# Design review: a minibinder for a Thermonema CRISPR-associated protein

The site on this CRISPR-associated protein from Thermonema mixes aromatic and aliphatic side chains with charged groups and exposed backbone. A binder has to cover the greasy patches without burying polar groups that then lack a partner.

Target sequence: MSGQVYKKCLINLSNHPFEGWGEAQKQAAIREFGAVEDLPFPEIPPQWGIEEVNRLAEEMTQQIVERQPLALHLAGEFTFCYQLVKRLEAAGIRCVVATSRRMVQQLADNRKEVRFEFVRFRDYYSLK

Starting binder, 83 residues: DEERDEELVQQLLQAMQKFVDGEMDEEEVFEVFQRVMKQLNLEIIEQVLAFFEAQIASKDDEDMDELEEMMQELYEEIMEQQQ

Backbone model:
Amino acid sequence: MSGQVYKKCLINLSNHPFEGWGEAQKQAAIREFGAVEDLPFPEIPPQWGIEEVNRLAEEMTQQIVERQPLALHLAGEFTFCYQLVKRLEAAGIRCVVATSRRMVQQLADNRKEVRFEFVRFRDYYSLK
Amino acid sequence: DEERDEELVQQLLQAMQKFVDGEMDEEEVFEVFQRVMKQLNLEIIEQVLAFFEAQIASKDDEDMDELEEMMQELYEEIMEQQQ
């Protein structure tokens, strides 16, 4: 390469920016992927059908492929995420989801404390 | 055909999204599931279930758990009818 250094990373395509992740999840992402770059999750109007969703998924696939990430962390609106995972996996881009465990503790006065404990990044399964 | 299957999957995913957003109630989403899933082969239904399981892992949401249970029950009924 003519002197260009290419940095690869995890792209975070979700409504939860990296800075807001719990420390365990941040550290796991850094350990596994080196760095995390946020990509804003697009709005998916509820009246859209498959044609509009596919058009956006195609556009987003091109943007992501150009960035050449190690993987894409993806969570959000179901119709868009389904079509995007299909296209990214077909393009050879690894798609992952952060798994967590809900921890509920009953407090006095009928209050309860809810925490989410990060478990790991897991691959999506291939979609047809 | 493949295009028809994609439209059916879109309807399924849309209903799931509307239910978790509070735009569709339990009876409405169940009716959609019954109508649409019977038109899909088991392999495609299994793929949608696997996708939904991945989405549950990224969110902890009681409405998503309820949808998964509904879809699993219908999947089992359809599978039994094909034996």

All structures and binding effects here are computed, not measured. Each round applies mutations to the baseline, the best binder so far. Mutations are always in the binder, and three-letter residue names belong to the target unless marked as the binder's.

## Helix 3 and the following loop

Round 1 mutates alanine 50 to lysine, alanine 54 to valine, lysine 59 to arginine and aspartate 60 to asparagine. The alanines respectively graze Tyr125 and pack against Tyr124, the lysine has no stable partner, and the aspartate rests on Phe116. Together the mutations seem favorable to predicted binding, and this becomes the baseline.

Lysine now lies against Tyr125, valine against Tyr124 and arginine against Phe78. Asparagine contacts Arg102 and Phe116 and hydrogen-bonds to the Ser100 backbone, while binder Glu53 gains a salt bridge to Arg122. Fuller coverage of the aromatics may help, but no mutation can be credited alone.

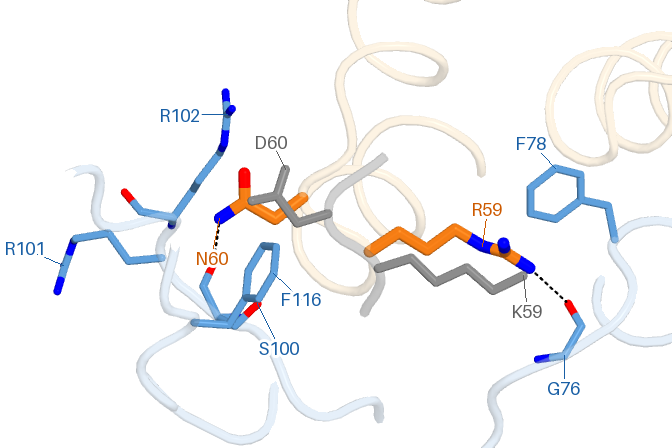
Aspartate 60 to asparagine and lysine 59 to arginine near Phe78, Ser100 and Phe116, with old side chains gray, new ones orange and target residues blue. These views use one predicted model apiece and draw its polar contacts as dashes; the text follows the consensus of the predictions, so the two can differ.

## The surface around Phe78 and Tyr82

Round 2 changes methionine 16 to tyrosine, glutamine 17 to methionine, valine 54 to isoleucine and asparagine 60 to aspartate. Methionine packs on Phe78 and valine on Tyr124; glutamine and asparagine bond to the Phe78 and Ser100 backbones. The variant is expected to bind far more weakly than the baseline. Much of the packing survives and aspartate finds the Arg102 backbone, but both original hydrogen bonds disappear. The one from position 17, which methionine cannot replace, is a plausible cost.

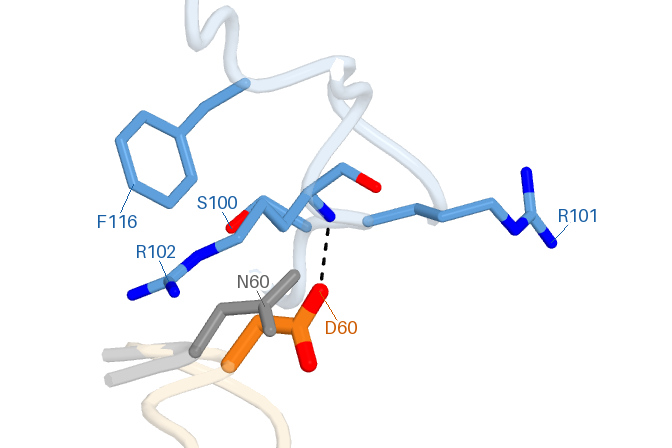
Asparagine 60 to aspartate, beside Ser100, Arg102 and Phe116.

Round 3 tries valine 9 to serine, glutamine 10 to methionine, phenylalanine 51 to tyrosine and arginine 59 to valine. The originals touch, in order, Tyr82; Ile50 and Thr79; a pocket including Phe78, Cys81, Tyr82 and Tyr124; and Phe78. Introducing these mutations lowers predicted binding. Tyrosine adds backbone hydrogen bonds and methionine reaches Val53, but serine leaves Tyr82 and valine leaves Phe78. Lost packing at position 9, or the cost of burying a hydroxyl, may outweigh the gains.

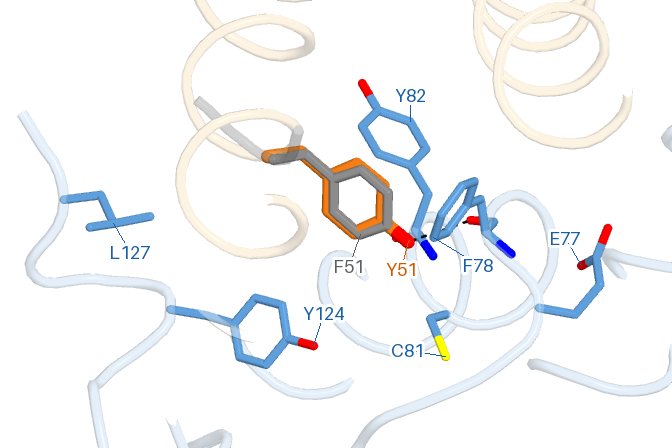
Phenylalanine 51 to tyrosine, among Phe78, Cys81, Tyr82 and Tyr124.

Round 4 pairs leucine 13 to isoleucine with glutamate 62 to aspartate. Leucine sits against Thr79 and Tyr82, and glutamate pairs with Arg102. Computed binding is flat against the baseline. Isoleucine adds contact with Phe78, while the shorter aspartate lets go of Arg102 and the Arg122 bridge also lapses. Either these bridges contribute little or the packing compensates.

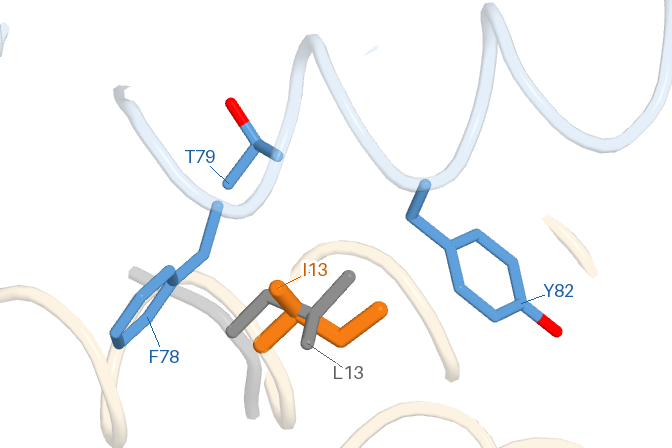
Leucine 13 to isoleucine, with Phe78, Thr79 and Tyr82.

## The strand at Ala98 and the patch at Ile50

Round 5 takes serine 58 to valine and arginine 59 to lysine. Serine touches Val97 and bonds to the Ala98 backbone; arginine lies on Phe78. Predicted affinity is seemingly unchanged. Valine keeps Val97 and bonds to Ser100 through its own backbone, and lysine moves to Phe116, so the serine hydroxyl appears replaceable.

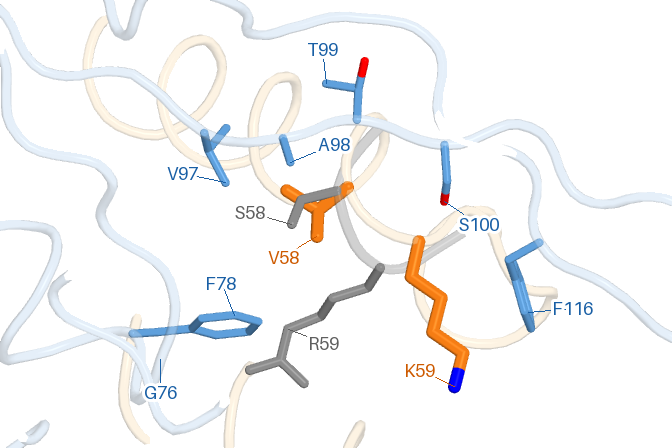
Serine 58 to valine and arginine 59 to lysine, near Phe78, Val97, Ala98 and Phe116.

Round 6 mutates glutamine 10 to phenylalanine and arginine 59 to glutamine, residues that contact Gly49, Ile50 and Thr79, and Phe78, respectively. The pair seems inconsequential for modelled binding. The ring extends to Val53, whereas the new glutamine only brushes the target. A small gain and a small loss could be cancelling.

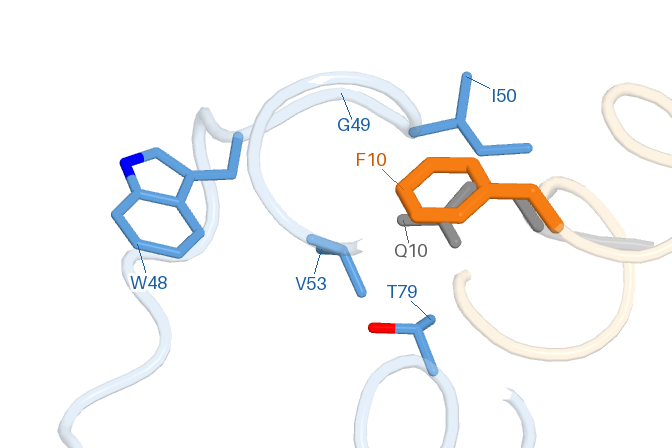
Glutamine 10 to phenylalanine, by Gly49, Ile50, Val53 and Thr79.

Round 7 combines valine 9 to phenylalanine, methionine 16 to glutamate, glutamine 17 to arginine and alanine 57 to phenylalanine. Valine meets Tyr82, methionine and glutamine meet Phe78, and alanine lies on Thr99, backbone-bonded to Ser100. Much weaker binding is predicted. The complex cannot be modelled reliably, so explanations are tentative: large rings may crowd close-fitting positions, and charges may suit Phe78 poorly.

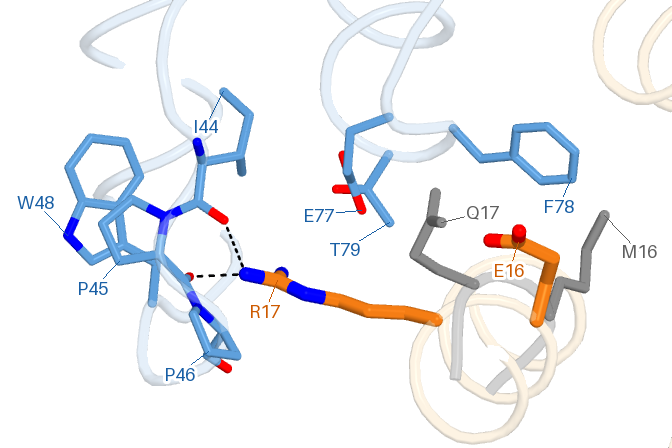
Glutamine 17 to arginine and methionine 16 to glutamate, near Glu77, Phe78 and Thr79.

Round 8 changes serine 58 to leucine and glutamate 62 to tyrosine, replacing the partners of the Ala98 backbone and Arg102. Introducing them is predicted to reduce binding. Leucine retains Val97 without a hydrogen bond, tyrosine scarcely reaches Arg102, and binder Ala57 loses Thr99. Since valine is tolerated at 58, leucine's greater length may be pushing the binder off the strand.

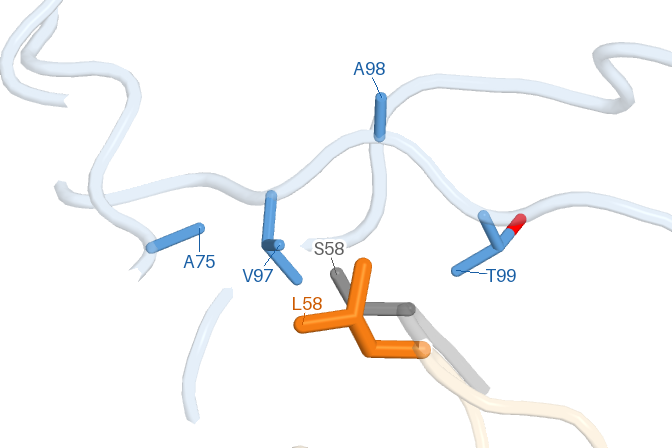
Serine 58 to leucine, alongside Val97, Ala98 and Thr99.

Round 9 makes glutamate 7 to glutamine, glutamine 10 to phenylalanine, arginine 59 to glutamine and asparagine 60 to glutamate. The first two originals touch Ile50, arginine touches Phe78, and asparagine bonds to Ser100. Computed binding holds level. Phenylalanine again reaches Val53, positions 7 and 59 largely disengage, and the new glutamate rests on Arg102. The hydrogen bonds to Ser100 vanish, suggesting they are dispensable here.

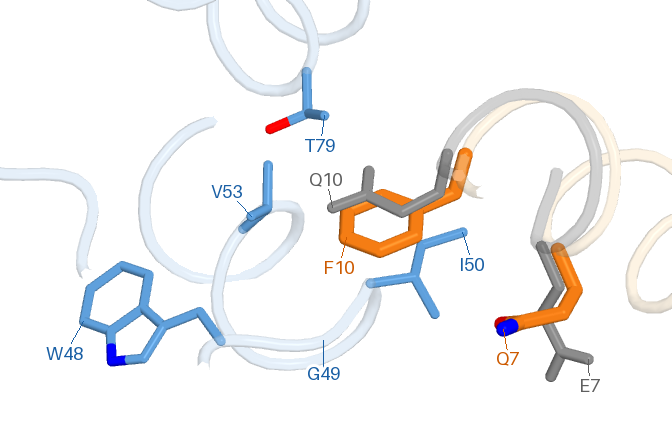
Glutamine 10 to phenylalanine and glutamate 7 to glutamine, near Ile50, Val53 and Thr79.

## Helix 1 and the aromatic pocket

Round 10 tests glutamate 6 to threonine and valine 9 to alanine. Glutamate contacts Ile50, bonds to Asn54 and pairs with Lys86; valine packs against Tyr82. Predicted affinity falls below the baseline's. Threonine keeps only Ile50, and alanine hardly reaches Tyr82. As in round 3, shrinking position 9 is a likely cause, though it is not tested alone.

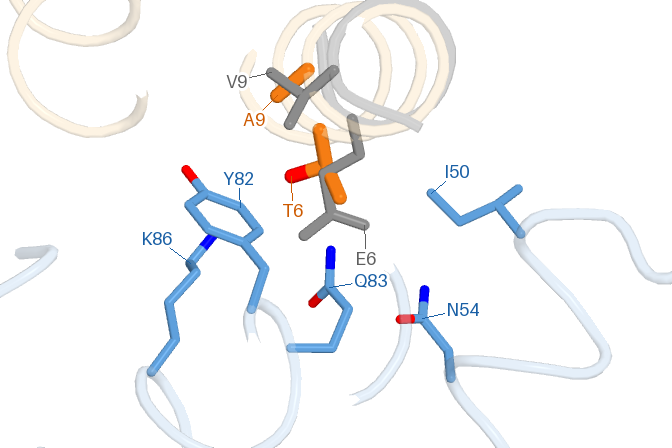
Glutamate 6 to threonine and valine 9 to alanine, with Ile50, Asn54, Tyr82 and Lys86.

Round 11 brings glutamate 7 to glutamine, leucine 13 to phenylalanine, phenylalanine 51 to alanine and glutamate 53 to methionine. The originals contact, in order, Ile50, Thr79 and Tyr82, the aromatic pocket, and Arg122. The set seems strongly unfavorable to predicted binding. The new ring at 13 adds Phe78, but positions 51 and 53 lose their partners. Emptying the pocket probably dominates, since the Arg122 bridge lapses harmlessly elsewhere.

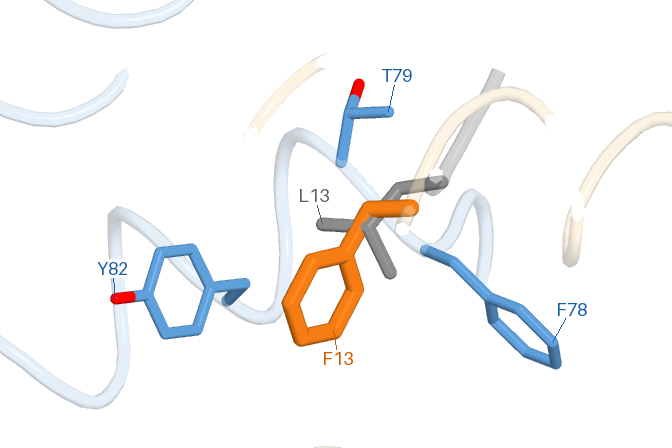
Leucine 13 to phenylalanine, against Phe78, Thr79 and Tyr82.

Round 12 mutates glutamine 17 to arginine and phenylalanine 51 to leucine, both of which engage Phe78. The variant is expected to bind far less well than the baseline. Arginine forms a salt bridge with Glu77 and bonds to the Ile44 backbone, while leucine keeps only Tyr82 and Tyr124. Both leave Phe78, and the new polar contacts apparently cannot make up for that.

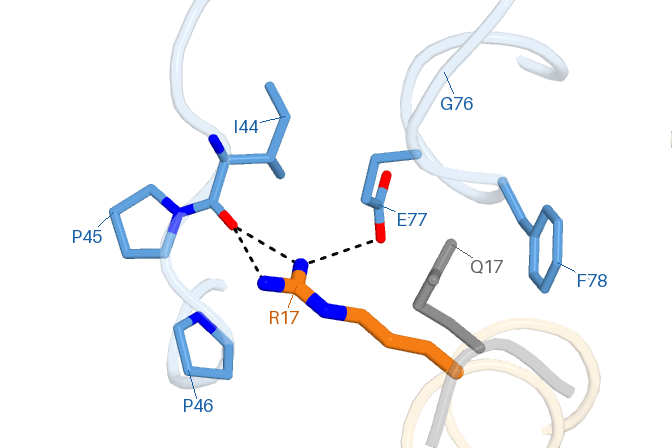
Glutamine 17 to arginine, near Ile44, Pro46, Glu77 and Phe78.

Round 13 applies glutamine 10 to arginine, leucine 13 to proline, glutamate 53 to phenylalanine and glutamate 62 to serine. Glutamine and leucine share Thr79, and the glutamates pair with Arg122 and Arg102. Introducing these sharply lowers predicted binding. Both bridges go, and arginine retains only Ile50. Proline still packs, but it lacks the amide hydrogen a helix needs and probably distorts helix 1.

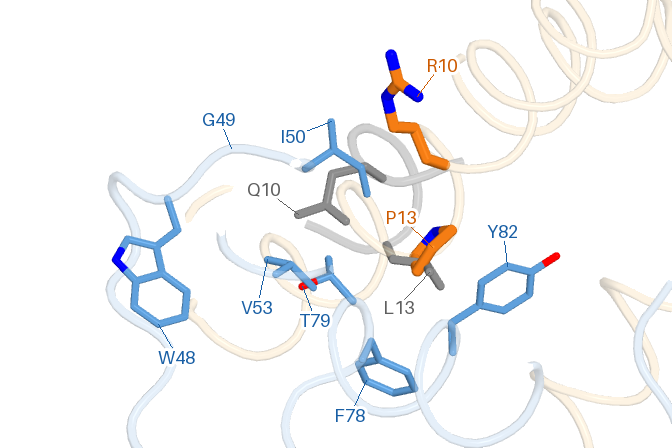
Leucine 13 to proline and glutamine 10 to arginine, by Ile50, Phe78, Thr79 and Tyr82.

## Polar contacts around Tyr124

Round 14 changes glutamine 10 to aspartate, glutamine 17 to methionine, glutamine 47 to aspartate and glutamine 55 to arginine. The first packs on Ile50 and Thr79; the others bond to the Phe78 backbone, the Lys128 backbone and Tyr124. Computed binding is far down against the baseline. All those hydrogen bonds are lost, though arginine finds the Gly76 backbone. Position 17 is again suspect, and new charges beside nonpolar surface may add to the cost.

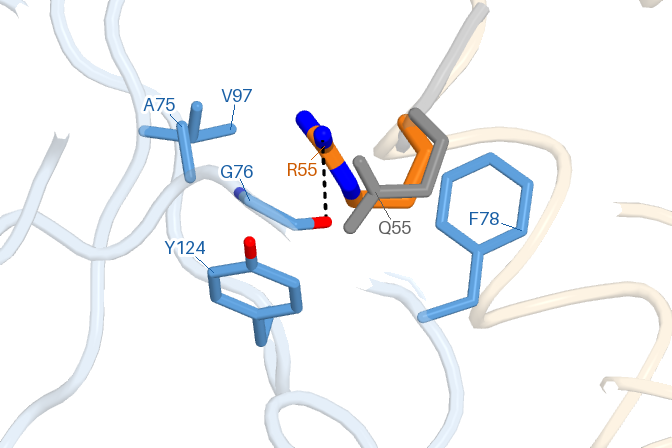
Glutamine 55 to arginine, with Gly76, Phe78 and Tyr124.

Round 15 takes lysine 50 to glutamine and arginine 59 to glutamate, which lie on Tyr125 and Phe78 respectively. Predicted affinity appears the same as the baseline's. Glutamine keeps Tyr125, glutamate has no lasting contact, and binder Glu43 pairs with Lys128. Neither position seems to need a positive charge.

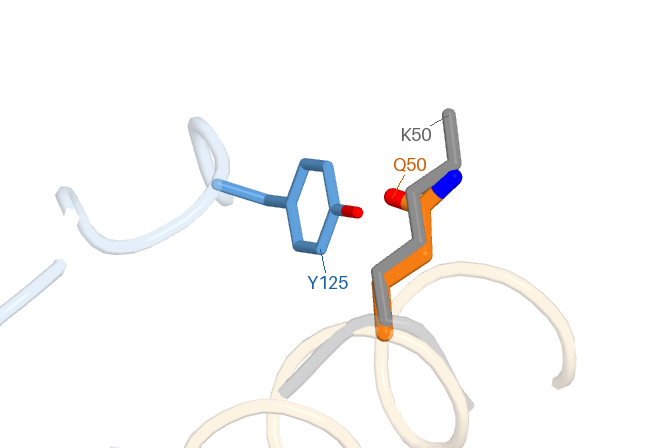
Lysine 50 to glutamine, next to Tyr125.

## The contact faces of helices 1 and 3

Round 16 pairs leucine 13 to glutamate with serine 58 to proline. Leucine covers Thr79 and Tyr82, and serine bonds to Ala98. The pair seems highly unfavorable to predicted binding. No trustworthy binding pose emerges; a buried carboxylate and a proline in helix 3 are both plausible causes.

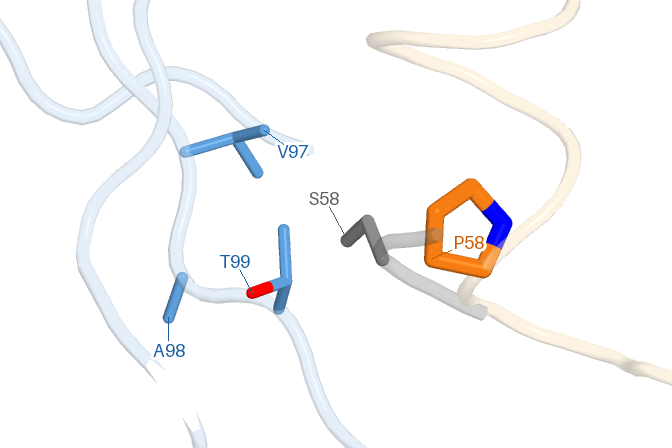
Serine 58 to proline, laid onto the baseline's pose beside Val97, Ala98 and Thr99.

Round 17 combines glutamine 10 to phenylalanine, lysine 50 to isoleucine, arginine 59 to serine and asparagine 60 to lysine. The originals touch Ile50, Tyr125, Phe78 and Ser100, among others. Binding is expected to be on par with the baseline. Phenylalanine adds Val53, isoleucine keeps Tyr125, serine disengages and lysine keeps only Phe116. Positions 50, 59 and 60 look permissive, although the ring may mask small losses.

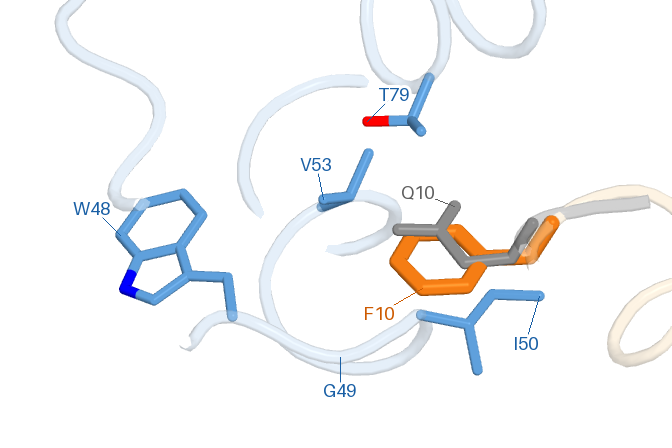
Glutamine 10 to phenylalanine, facing Gly49, Ile50, Val53 and Thr79.

Round 18 tries glutamate 6 to serine and lysine 50 to alanine. Glutamate engages Ile50, Asn54 and Lys86, and lysine rests on Tyr125. Introducing both leaves predicted binding intact. Alanine still meets Tyr125, while serine merely grazes Ile50. The Lys86 bridge thus appears optional, which points further to position 9 in round 10.

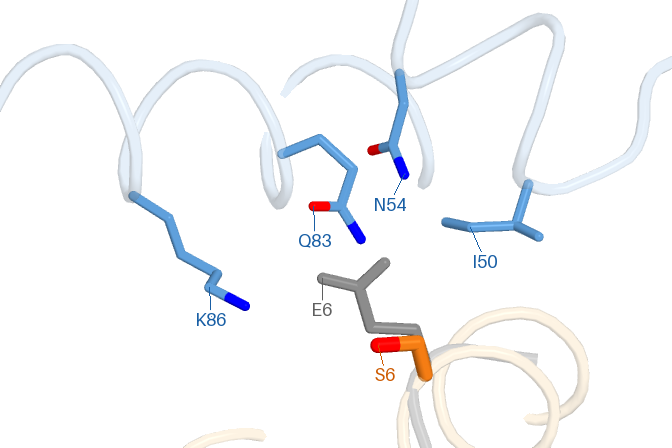
Glutamate 6 to serine, near Ile50, Asn54 and Lys86.

Round 19 mutates glutamine 10 to phenylalanine and leucine 13 to valine. Glutamine touches Gly49, Ile50 and Thr79, and leucine touches Thr79 and Tyr82. Computed binding is up, and the variant becomes the baseline. Phenylalanine adds Val53 and valine adds Phe78. Earlier variants with this ring only match the baseline, so a smaller neighbor one turn away may let it settle better. Valine is never tested alone, however, and the contacts do not settle the question.

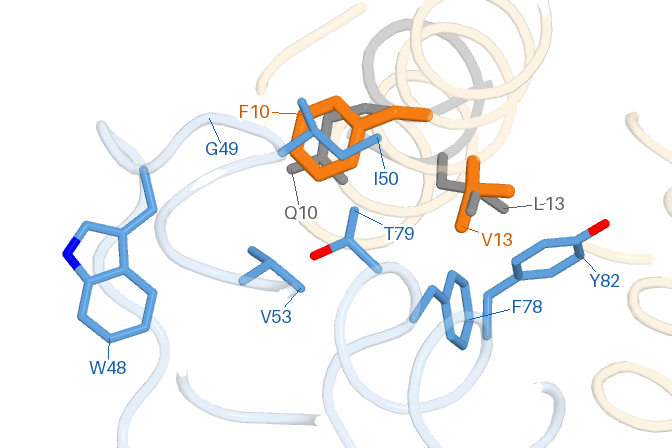
Glutamine 10 to phenylalanine and leucine 13 to valine, with Ile50, Val53, Phe78 and Tyr82.

## What the target wants

The best design carries the mutations of rounds 1 and 19. It is predicted to bind better than the start, with a confidently modelled interface.

Final sequence: DEERDEELVFQLVQAMQKFVDGEMDEEEVFEVFQRVMKQLNLEIIEQVLKFFEVQIASRNDEDMDELEEMMQELYEEIMEQQQ

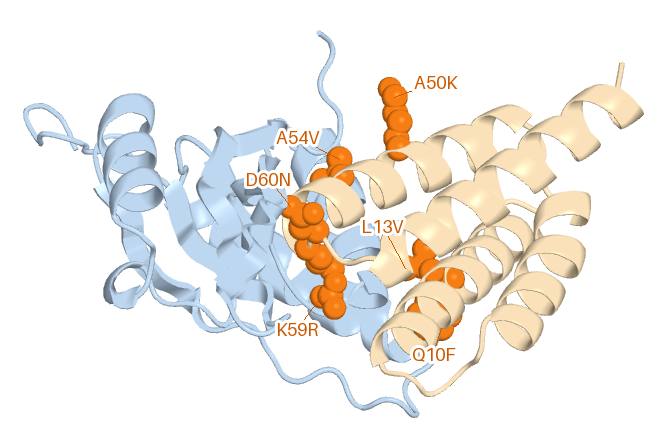
The final complex, with the target pale blue, the binder pale orange and side chains that differ from the start as orange spheres.

The predictions favor a binder built around target Phe78, Tyr82 and Tyr124. Binder Phe51 fills the pocket between them, and binder Gln17 bonds to the Phe78 backbone. Every variant replacing either fares worse, though always alongside other mutations. On helix 1, the favored pattern is valine at 9, phenylalanine at 10 and valine at 13. On helix 3, the best design keeps valine at 54 and glutamine at 55 against target Tyr124, with small residues at 57 and 58 along the target's strand.

Binder positions 6, 50, 59 and 60 accept varied side chains, and the peripheral salt bridges appear expendable. The predictions argue against proline in the contact helices, charges at 10, 13, 16 or 17, bulk at 57 or 58, and giving up aromatic packing to gain a polar contact.